Scientist: The target is a glyoxalase-related protein domain-containing protein from Alphaproteobacteria.

Target sequence: MQTNSALPSVAQLKAEARLLRKHSAAKGQPIPHSTALERIAHYYGFRDWNTLHARASNAPELQVGMRVEGRYLGQPFTGYVHGLAACGSNGHRRITLQFDTPVDVVQFDSFSSWRHRVSAVINADDRSPQKTSNGLPHLTVSPQA

The starting binder, a 75-residue minibinder: NEEIEEIKEFLRKVKEHIPIEKNLGKLKKAMEIAQFELRELKDLVKDNEEARKEYEEAKKLYDEVSRELIRRINQ

A model of the two together, with the target as the first chain:
Amino acid sequence: MQTNSALPSVAQLKAEARLLRKHSAAKGQPIPHSTALERIAHYYGFRDWNTLHARASNAPELQVGMRVEGRYLGQPFTGYVHGLAACGSNGHRRITLQFDTPVDVVQFDSFSSWRHRVSAVINADDRSPQKTSNGLPHLTVSPQA
Amino acid sequence: NEEIEEIKEFLRKVKEHIPIEKNLGKLKKAMEIAQFELRELKDLVKDNEEARKEYEEAKKLYDEVSRELIRRINQ
């Protein structure tokens, strides 16, 4: 599904807010992050940031109980968010996923290694921040279409 | 608890395959998977003494299997 043609992505909107903060701080008039987000929302004609954020995304923010899909250690999955908590100060979250069908994380012909529920850290783009030796995130998650 | 047990089971299977698996890359990848999963669970278990004990058991098993793989690589 194509994203909206009238609005930047959530990632781009957040980047615009960071730029606004940087510009304001350079003028000696620093503003809180939340103020910058609200100003971005008003610029695009929305009542508040939560309204702009919801409209700008075809994929709403992950929430506990939400149906999701993605890849874990290269294997496709479907399931739901069992847990979600802020992790550190960098916008990362720790997510716990319950899989609908167990995921086999190995490619050996001689045995399988199934996972029913996994926990991992994800960044603001809903992906593991570190990548495997193959250059792929260990985990990617998105709302189920 | 079940997450740790699945990792322990995985490590036991990897250990059994060390002497017979011809592709060392597969074994090394399996150890990378186990290391990643244990790292991700470390902070989750810190507030539960039973889970922390199970984590430490899994970590000891990981170290044992890792040493065994290194010995095979050096043969």

Where does it sit?

Colleague: Two of its helices lie across target strands bearing Y72, R94 and R117 to V121, and loops bearing L73, V105 to H116, and H138. All structures and effects here come from comparing computed models, not from measurement.

Scientist: In the binder's first helix, F10 rests against target V106, F111 and S113; in its second, L27 grazes F108. Is the F10V, L27Q variant a stronger binder?

Colleague: No, it's predicted to be far weaker. The binder shifts, V10 meets target R115 instead, and Q27 finds no lasting partner. Valine may be too short for the ring's old place, though either change could be responsible.

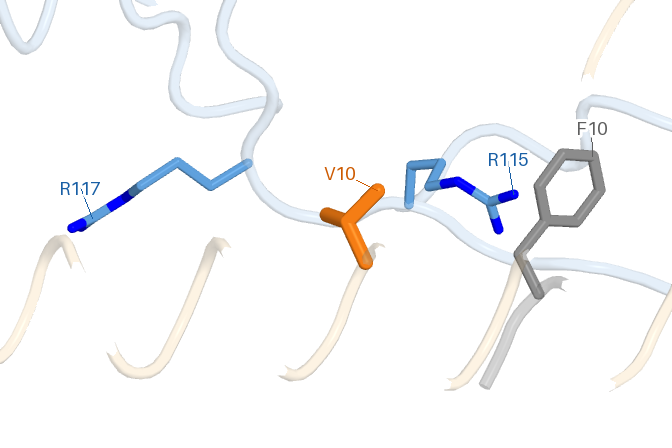
F10V near target R115 and R117, with the old binder overlaid on the new pose: old side chain gray, new orange, target residues blue. Dashes in these pictures mark polar contacts in a single prediction; only those that persist from model to model count as bonds in the text.

Scientist: Binder E37, in the second helix, hydrogen-bonds to target Y72 and forms a salt bridge with R115. Would E37I bind better or worse than the starting design?

Colleague: Far worse, by prediction, with no reliable placement on the target. Isoleucine can make neither polar interaction, which likely removes an anchor.

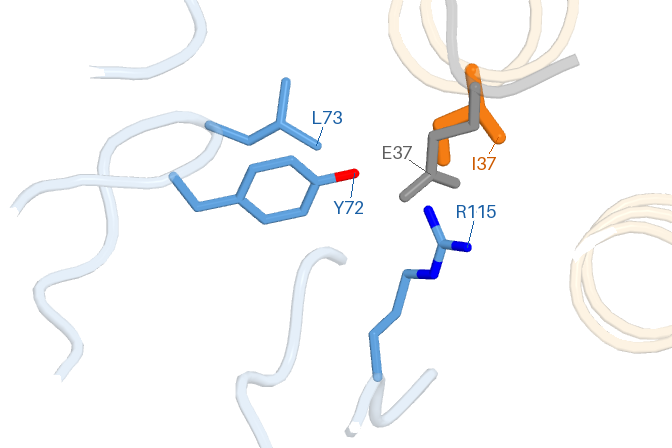
E37I with target Y72, L73 and R115.

Scientist: Binder E32, on the same helix, has no consistent target partner. How does E32K compare in affinity?

Colleague: It's predicted to outperform the start, and becomes the current lead. K32 has no consistent partner either, though binder E3 gains a hydrogen bond to the target's S119 backbone. The contacts don't really explain the gain.

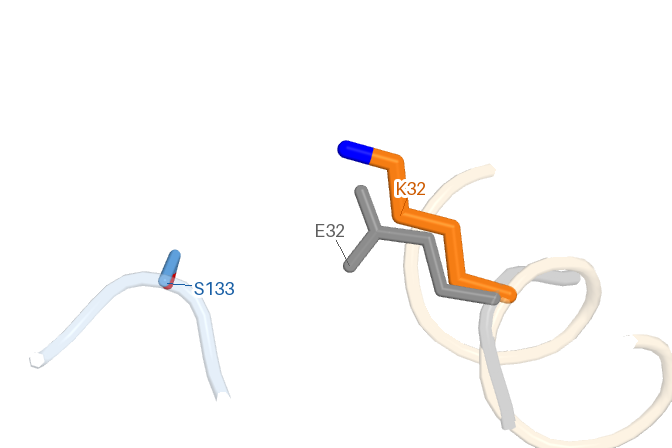
E32K with target S133.

Scientist: Binder F36 touches target Y72, L73, Q130 and H138, while E40 touches A120 and bonds to the V121 backbone. How does F36Y with E40D look for binding?

Colleague: Unremarkable, with predicted binding about unchanged, so the current lead stays. Y36 hydrogen-bonds to target S133, and the shorter D40 trades its partners for H138. Gains and losses may cancel.

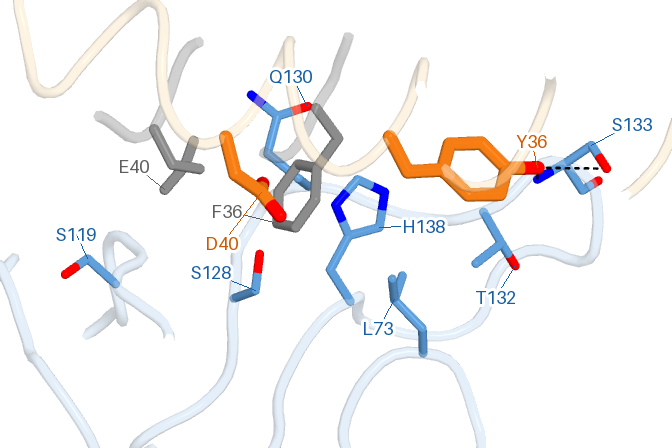
F36Y and E40D with target L73, S133 and H138.

Scientist: Binder E6 lies against target R115 and hydrogen-bonds to H116; I33 touches L73 and V105. Would you expect E6Y with I33V to help engagement?

Colleague: No, it should hinder it greatly. V33 keeps its partners, but Y6 gives up H116 for the target's W114 backbone, and nearby first-helix contacts disappear. That suggests tyrosine fits poorly, without clearing valine.

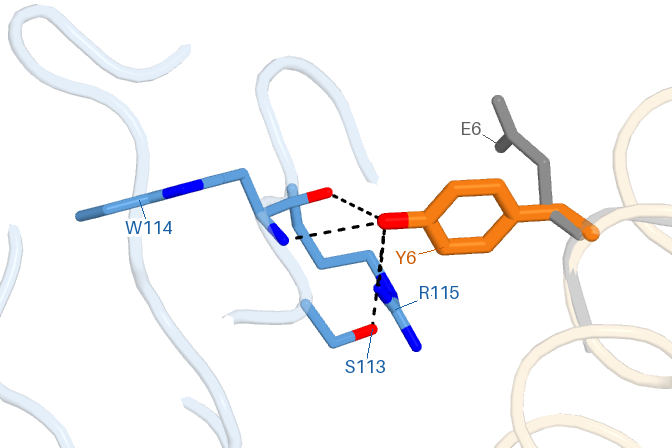
E6Y near target W114 and R115, with the old binder overlaid on the new pose.

Scientist: Binder K26 leans on target F108, and E37 holds Y72 and R115. Is the K26H, E37L variant stronger?

Colleague: No, it's modelled as much weaker. H26 still meets F108, but L37 only brushes its neighbours. Binder E3 and E6 now pair with target R115, apparently without replacing what glutamate supplied at 37.

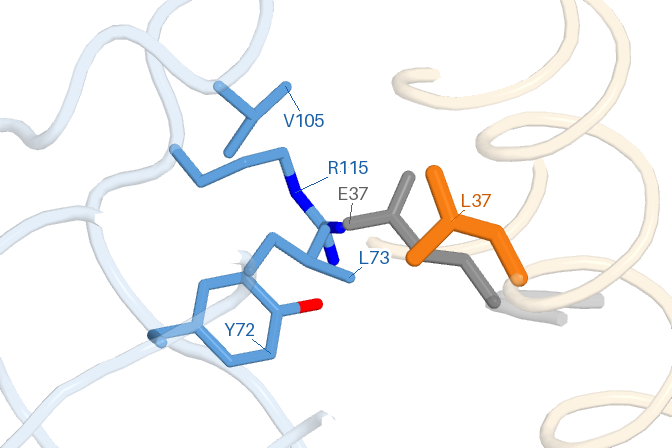
E37L with target Y72, L73 and R115.

Scientist: Binder E6 and E37 both contact target R115. Would E6D with E37K bind better or worse than the current lead?

Colleague: Far worse in the prediction, which settles on no trustworthy arrangement. Lysine probably repels R115, and the shorter aspartate may also struggle to reach target H116.

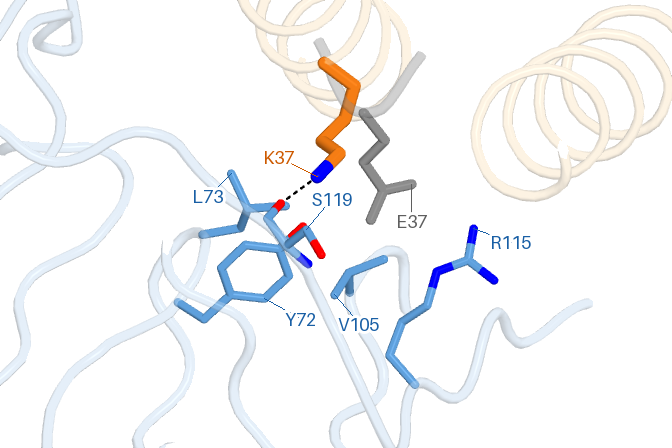
E37K with target Y72 and R115.

Scientist: Binder E3 touches target R117 and V118 and hydrogen-bonds to S119; F36 sits by Y72, L73, Q130 and H138. How does E3Q with F36Y compare?

Colleague: It outperforms the current lead in predicted affinity, and both changes carry forward. Q3 keeps V118 and the S119 backbone and adds a hydrogen bond to Y72; Y36 rests on L73 and H138. Glutamine's amide can donate as well as accept hydrogen bonds, which may help, but neither change is isolated.

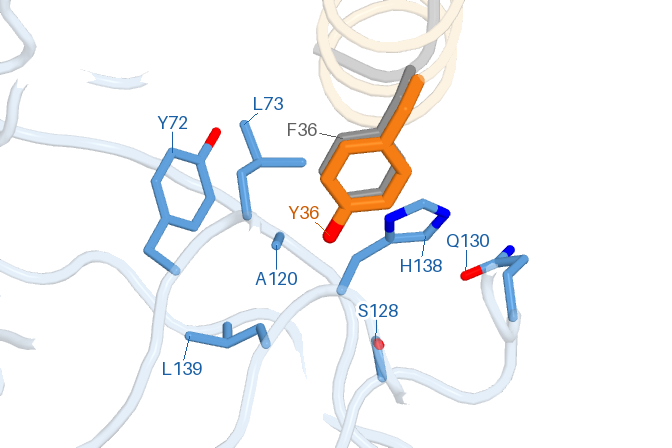
F36Y with target Y72, L73 and H138.

Scientist: Binder K29 skims target Q107, and L44 touches R94. How does K29H with L44P look?

Colleague: Predicted binding is about the same, so neither is kept. H29 has no regular partner, and P44 still meets R94. Proline usually disrupts helices, but may be tolerated this near the helix's end.

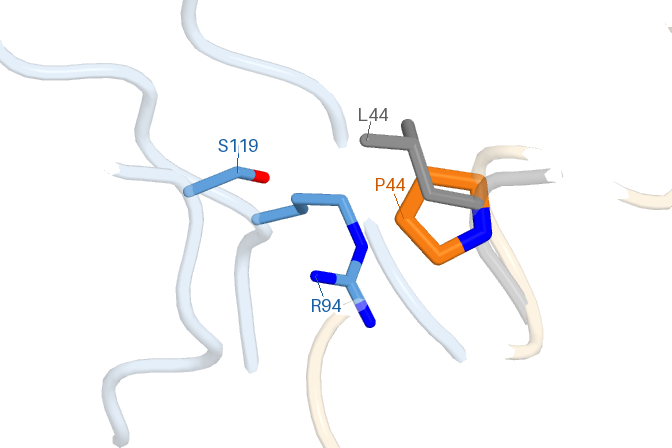
L44P with target R94 and S119.

Scientist: Would K29H help alongside Y36T, which replaces the binder's ring against target L73 and H138?

Colleague: No, it should hinder engagement. H29 reaches target F108, but T36 retains only H138, and binder E37 loses its packing against R115. Since K29H appeared in a neutral variant, the missing ring is the likelier cause.

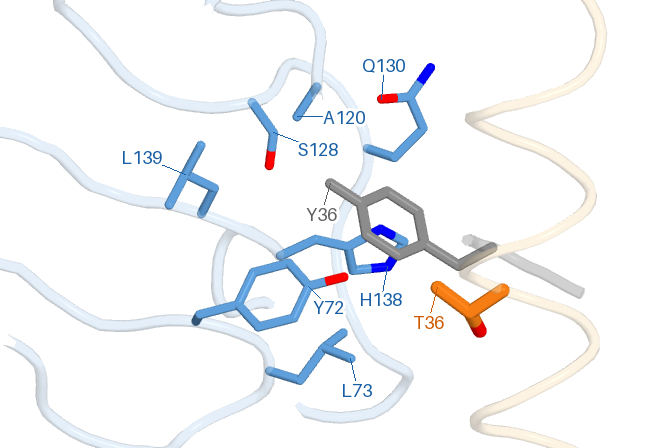
Y36T with target L73 and H138.

Scientist: Binder K26 touches target F108, and E37 touches Y72, L73 and R115. Is the K26F, E37W variant stronger?

Colleague: No, it's computed to be far weaker. F26 stays on F108. W37 bonds to Y72 and touches L73 and V105, but has no salt bridge, and binder Q3 loses its hold. Bulk seems a poor substitute for charge.

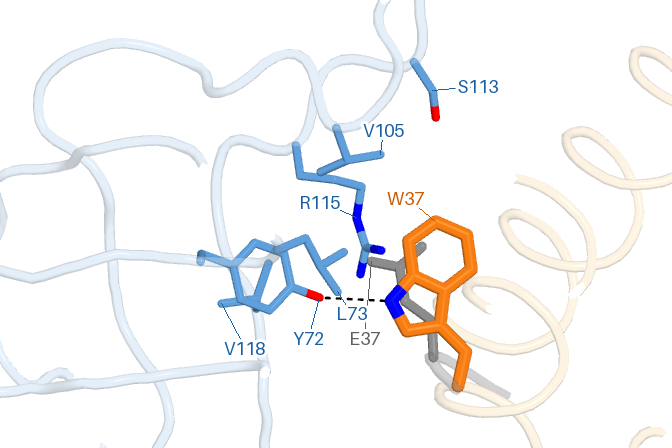
E37W with target Y72, L73, V105 and R115.

Scientist: Would E37F with E40D bind better or worse? These replace the binder's links to target Y72 and R115, and to R94, A120 and V121.

Colleague: Much worse, the models predict. The binder moves, with F37 against target L73 and V105 and D40 bonded to H138. E40D appeared earlier in a neutral variant, so suspicion falls mainly on losing E37.

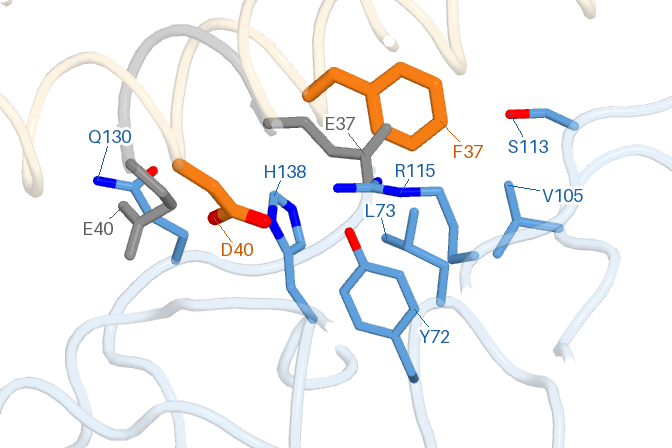
E37F and E40D with target L73, V105, R115 and H138.

Scientist: Binder V14 lightly touches target F111, and K26 contacts F108. How does V14D with K26R compare?

Colleague: It falls far short in predicted affinity, with no dependable bound position. Aspartate may be costly between the binder's helices and beside a hydrophobic ring, though arginine could contribute.

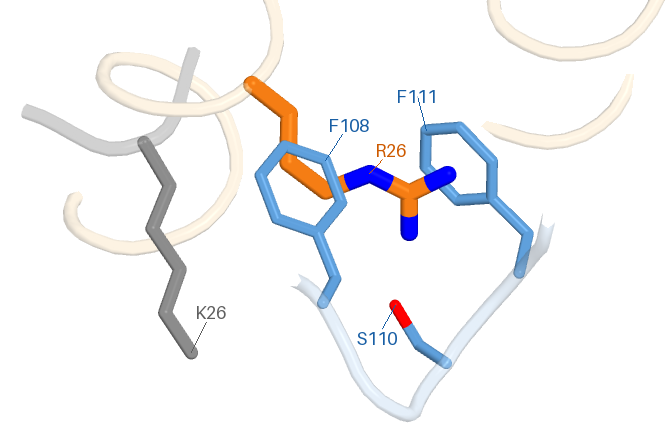
K26R with target F108 and F111, with the variant overlaid on the earlier design's pose.

Scientist: Binder K29 and L41 only graze target Q107 and S119, respectively. How does K29L with L41V look?

Colleague: Poor; predicted binding deteriorates sharply. L29 reaches target F108 and V41 loses touch, while binder Q3, E6 and E37 all shed contacts. Valine favours helices less than leucine and might unsettle the binder, but the cause is uncertain.

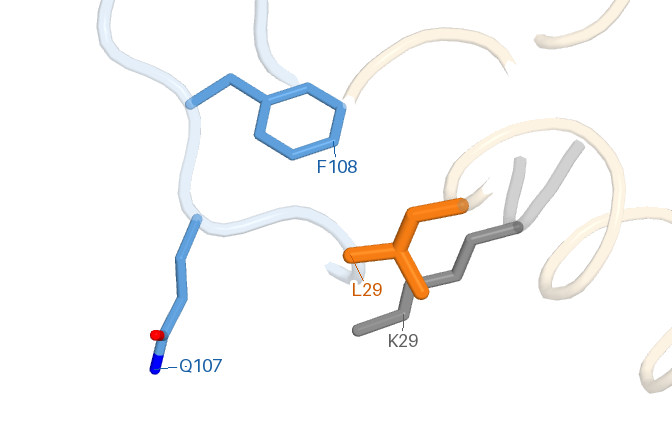
K29L with target Q107 and F108.

Scientist: Would you expect K26M alone to help, given the lysine's contact with target F108?

Colleague: No, modelled engagement seems unaffected, so lysine stays. M26 touches both F108 and F111. Presumably either long side chain can cover F108, and the charge is dispensable.

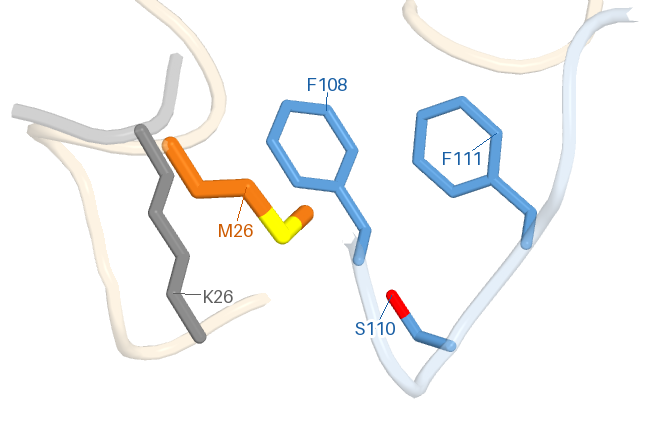
K26M with target F108 and F111.

Scientist: Binder F10 rests against target V106, F111 and S113, and Y36 against L73 and H138. Is the F10Q, Y36W variant stronger?

Colleague: Yes, it's predicted to be stronger, and takes over as the current lead. Q10 hydrogen-bonds to target S113 and R115, which valine's side chain could not do. W36 spreads across Y72, L73, A120, Q130 and H138, and hydrogen-bonds to Q130. Broader packing and new polar bonds may both contribute.

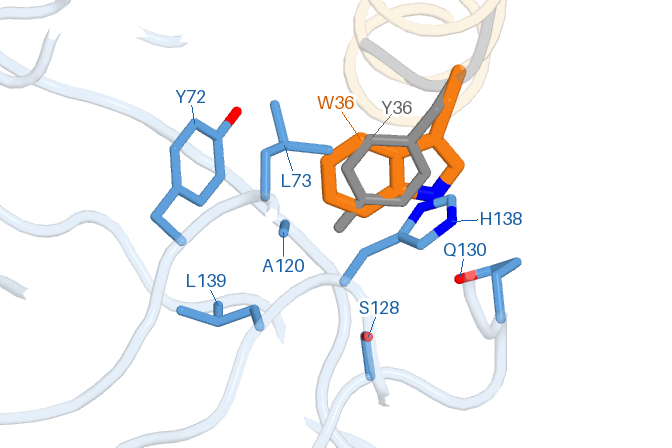
Y36W with target Y72, L73, A120, Q130 and H138.

Scientist: Which design is best overall?

Colleague: That one, carrying E3Q, F10Q, E32K and F36W. It's predicted to bind far better than the start, with a confidently modelled interface.

Final sequence: NEQIEEIKEQLRKVKEHIPIEKNLGKLKKAMKIAQWELRELKDLVKDNEEARKEYEEAKKLYDEVSRELIRRINQ

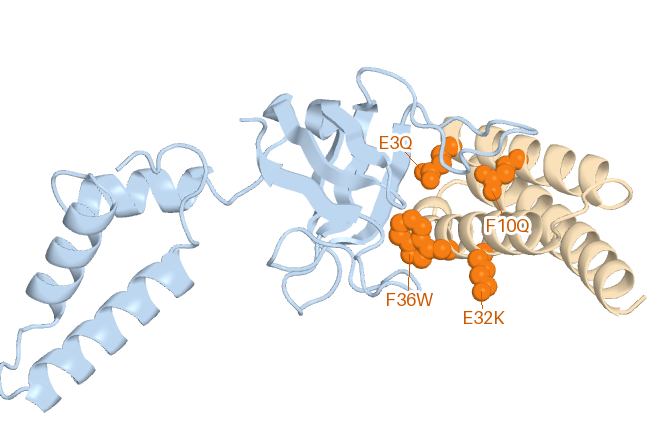
The final complex, with the target pale blue, the binder pale orange and side chains differing from the start as orange spheres.

Scientist: So what does this target want from a binder?

Colleague: The predictions most clearly favor glutamate at binder position 37, linking target Y72 and R115; every variant replacing it fares far worse. They favor a large aromatic at 36, against target L73 and H138, and polar side chains at 3, 6 and 10 that bond to target S119, H116 and S113. Tryptophan at 36 and the glutamines at 3 and 10 each arrived with another change, so their separate worth is unknown.

The best model also keeps hydrophobic I33 against target L73 and V105, a long side chain at 26 over F108, E40 bonded to the V121 backbone, and lysine at 32, whose benefit is unexplained. The predictions argue against hydrophobic or positive residues at 37 and, more tentatively, against small side chains at 10 or 36, tyrosine at 6, aspartate at 14, and K29L paired with L41V.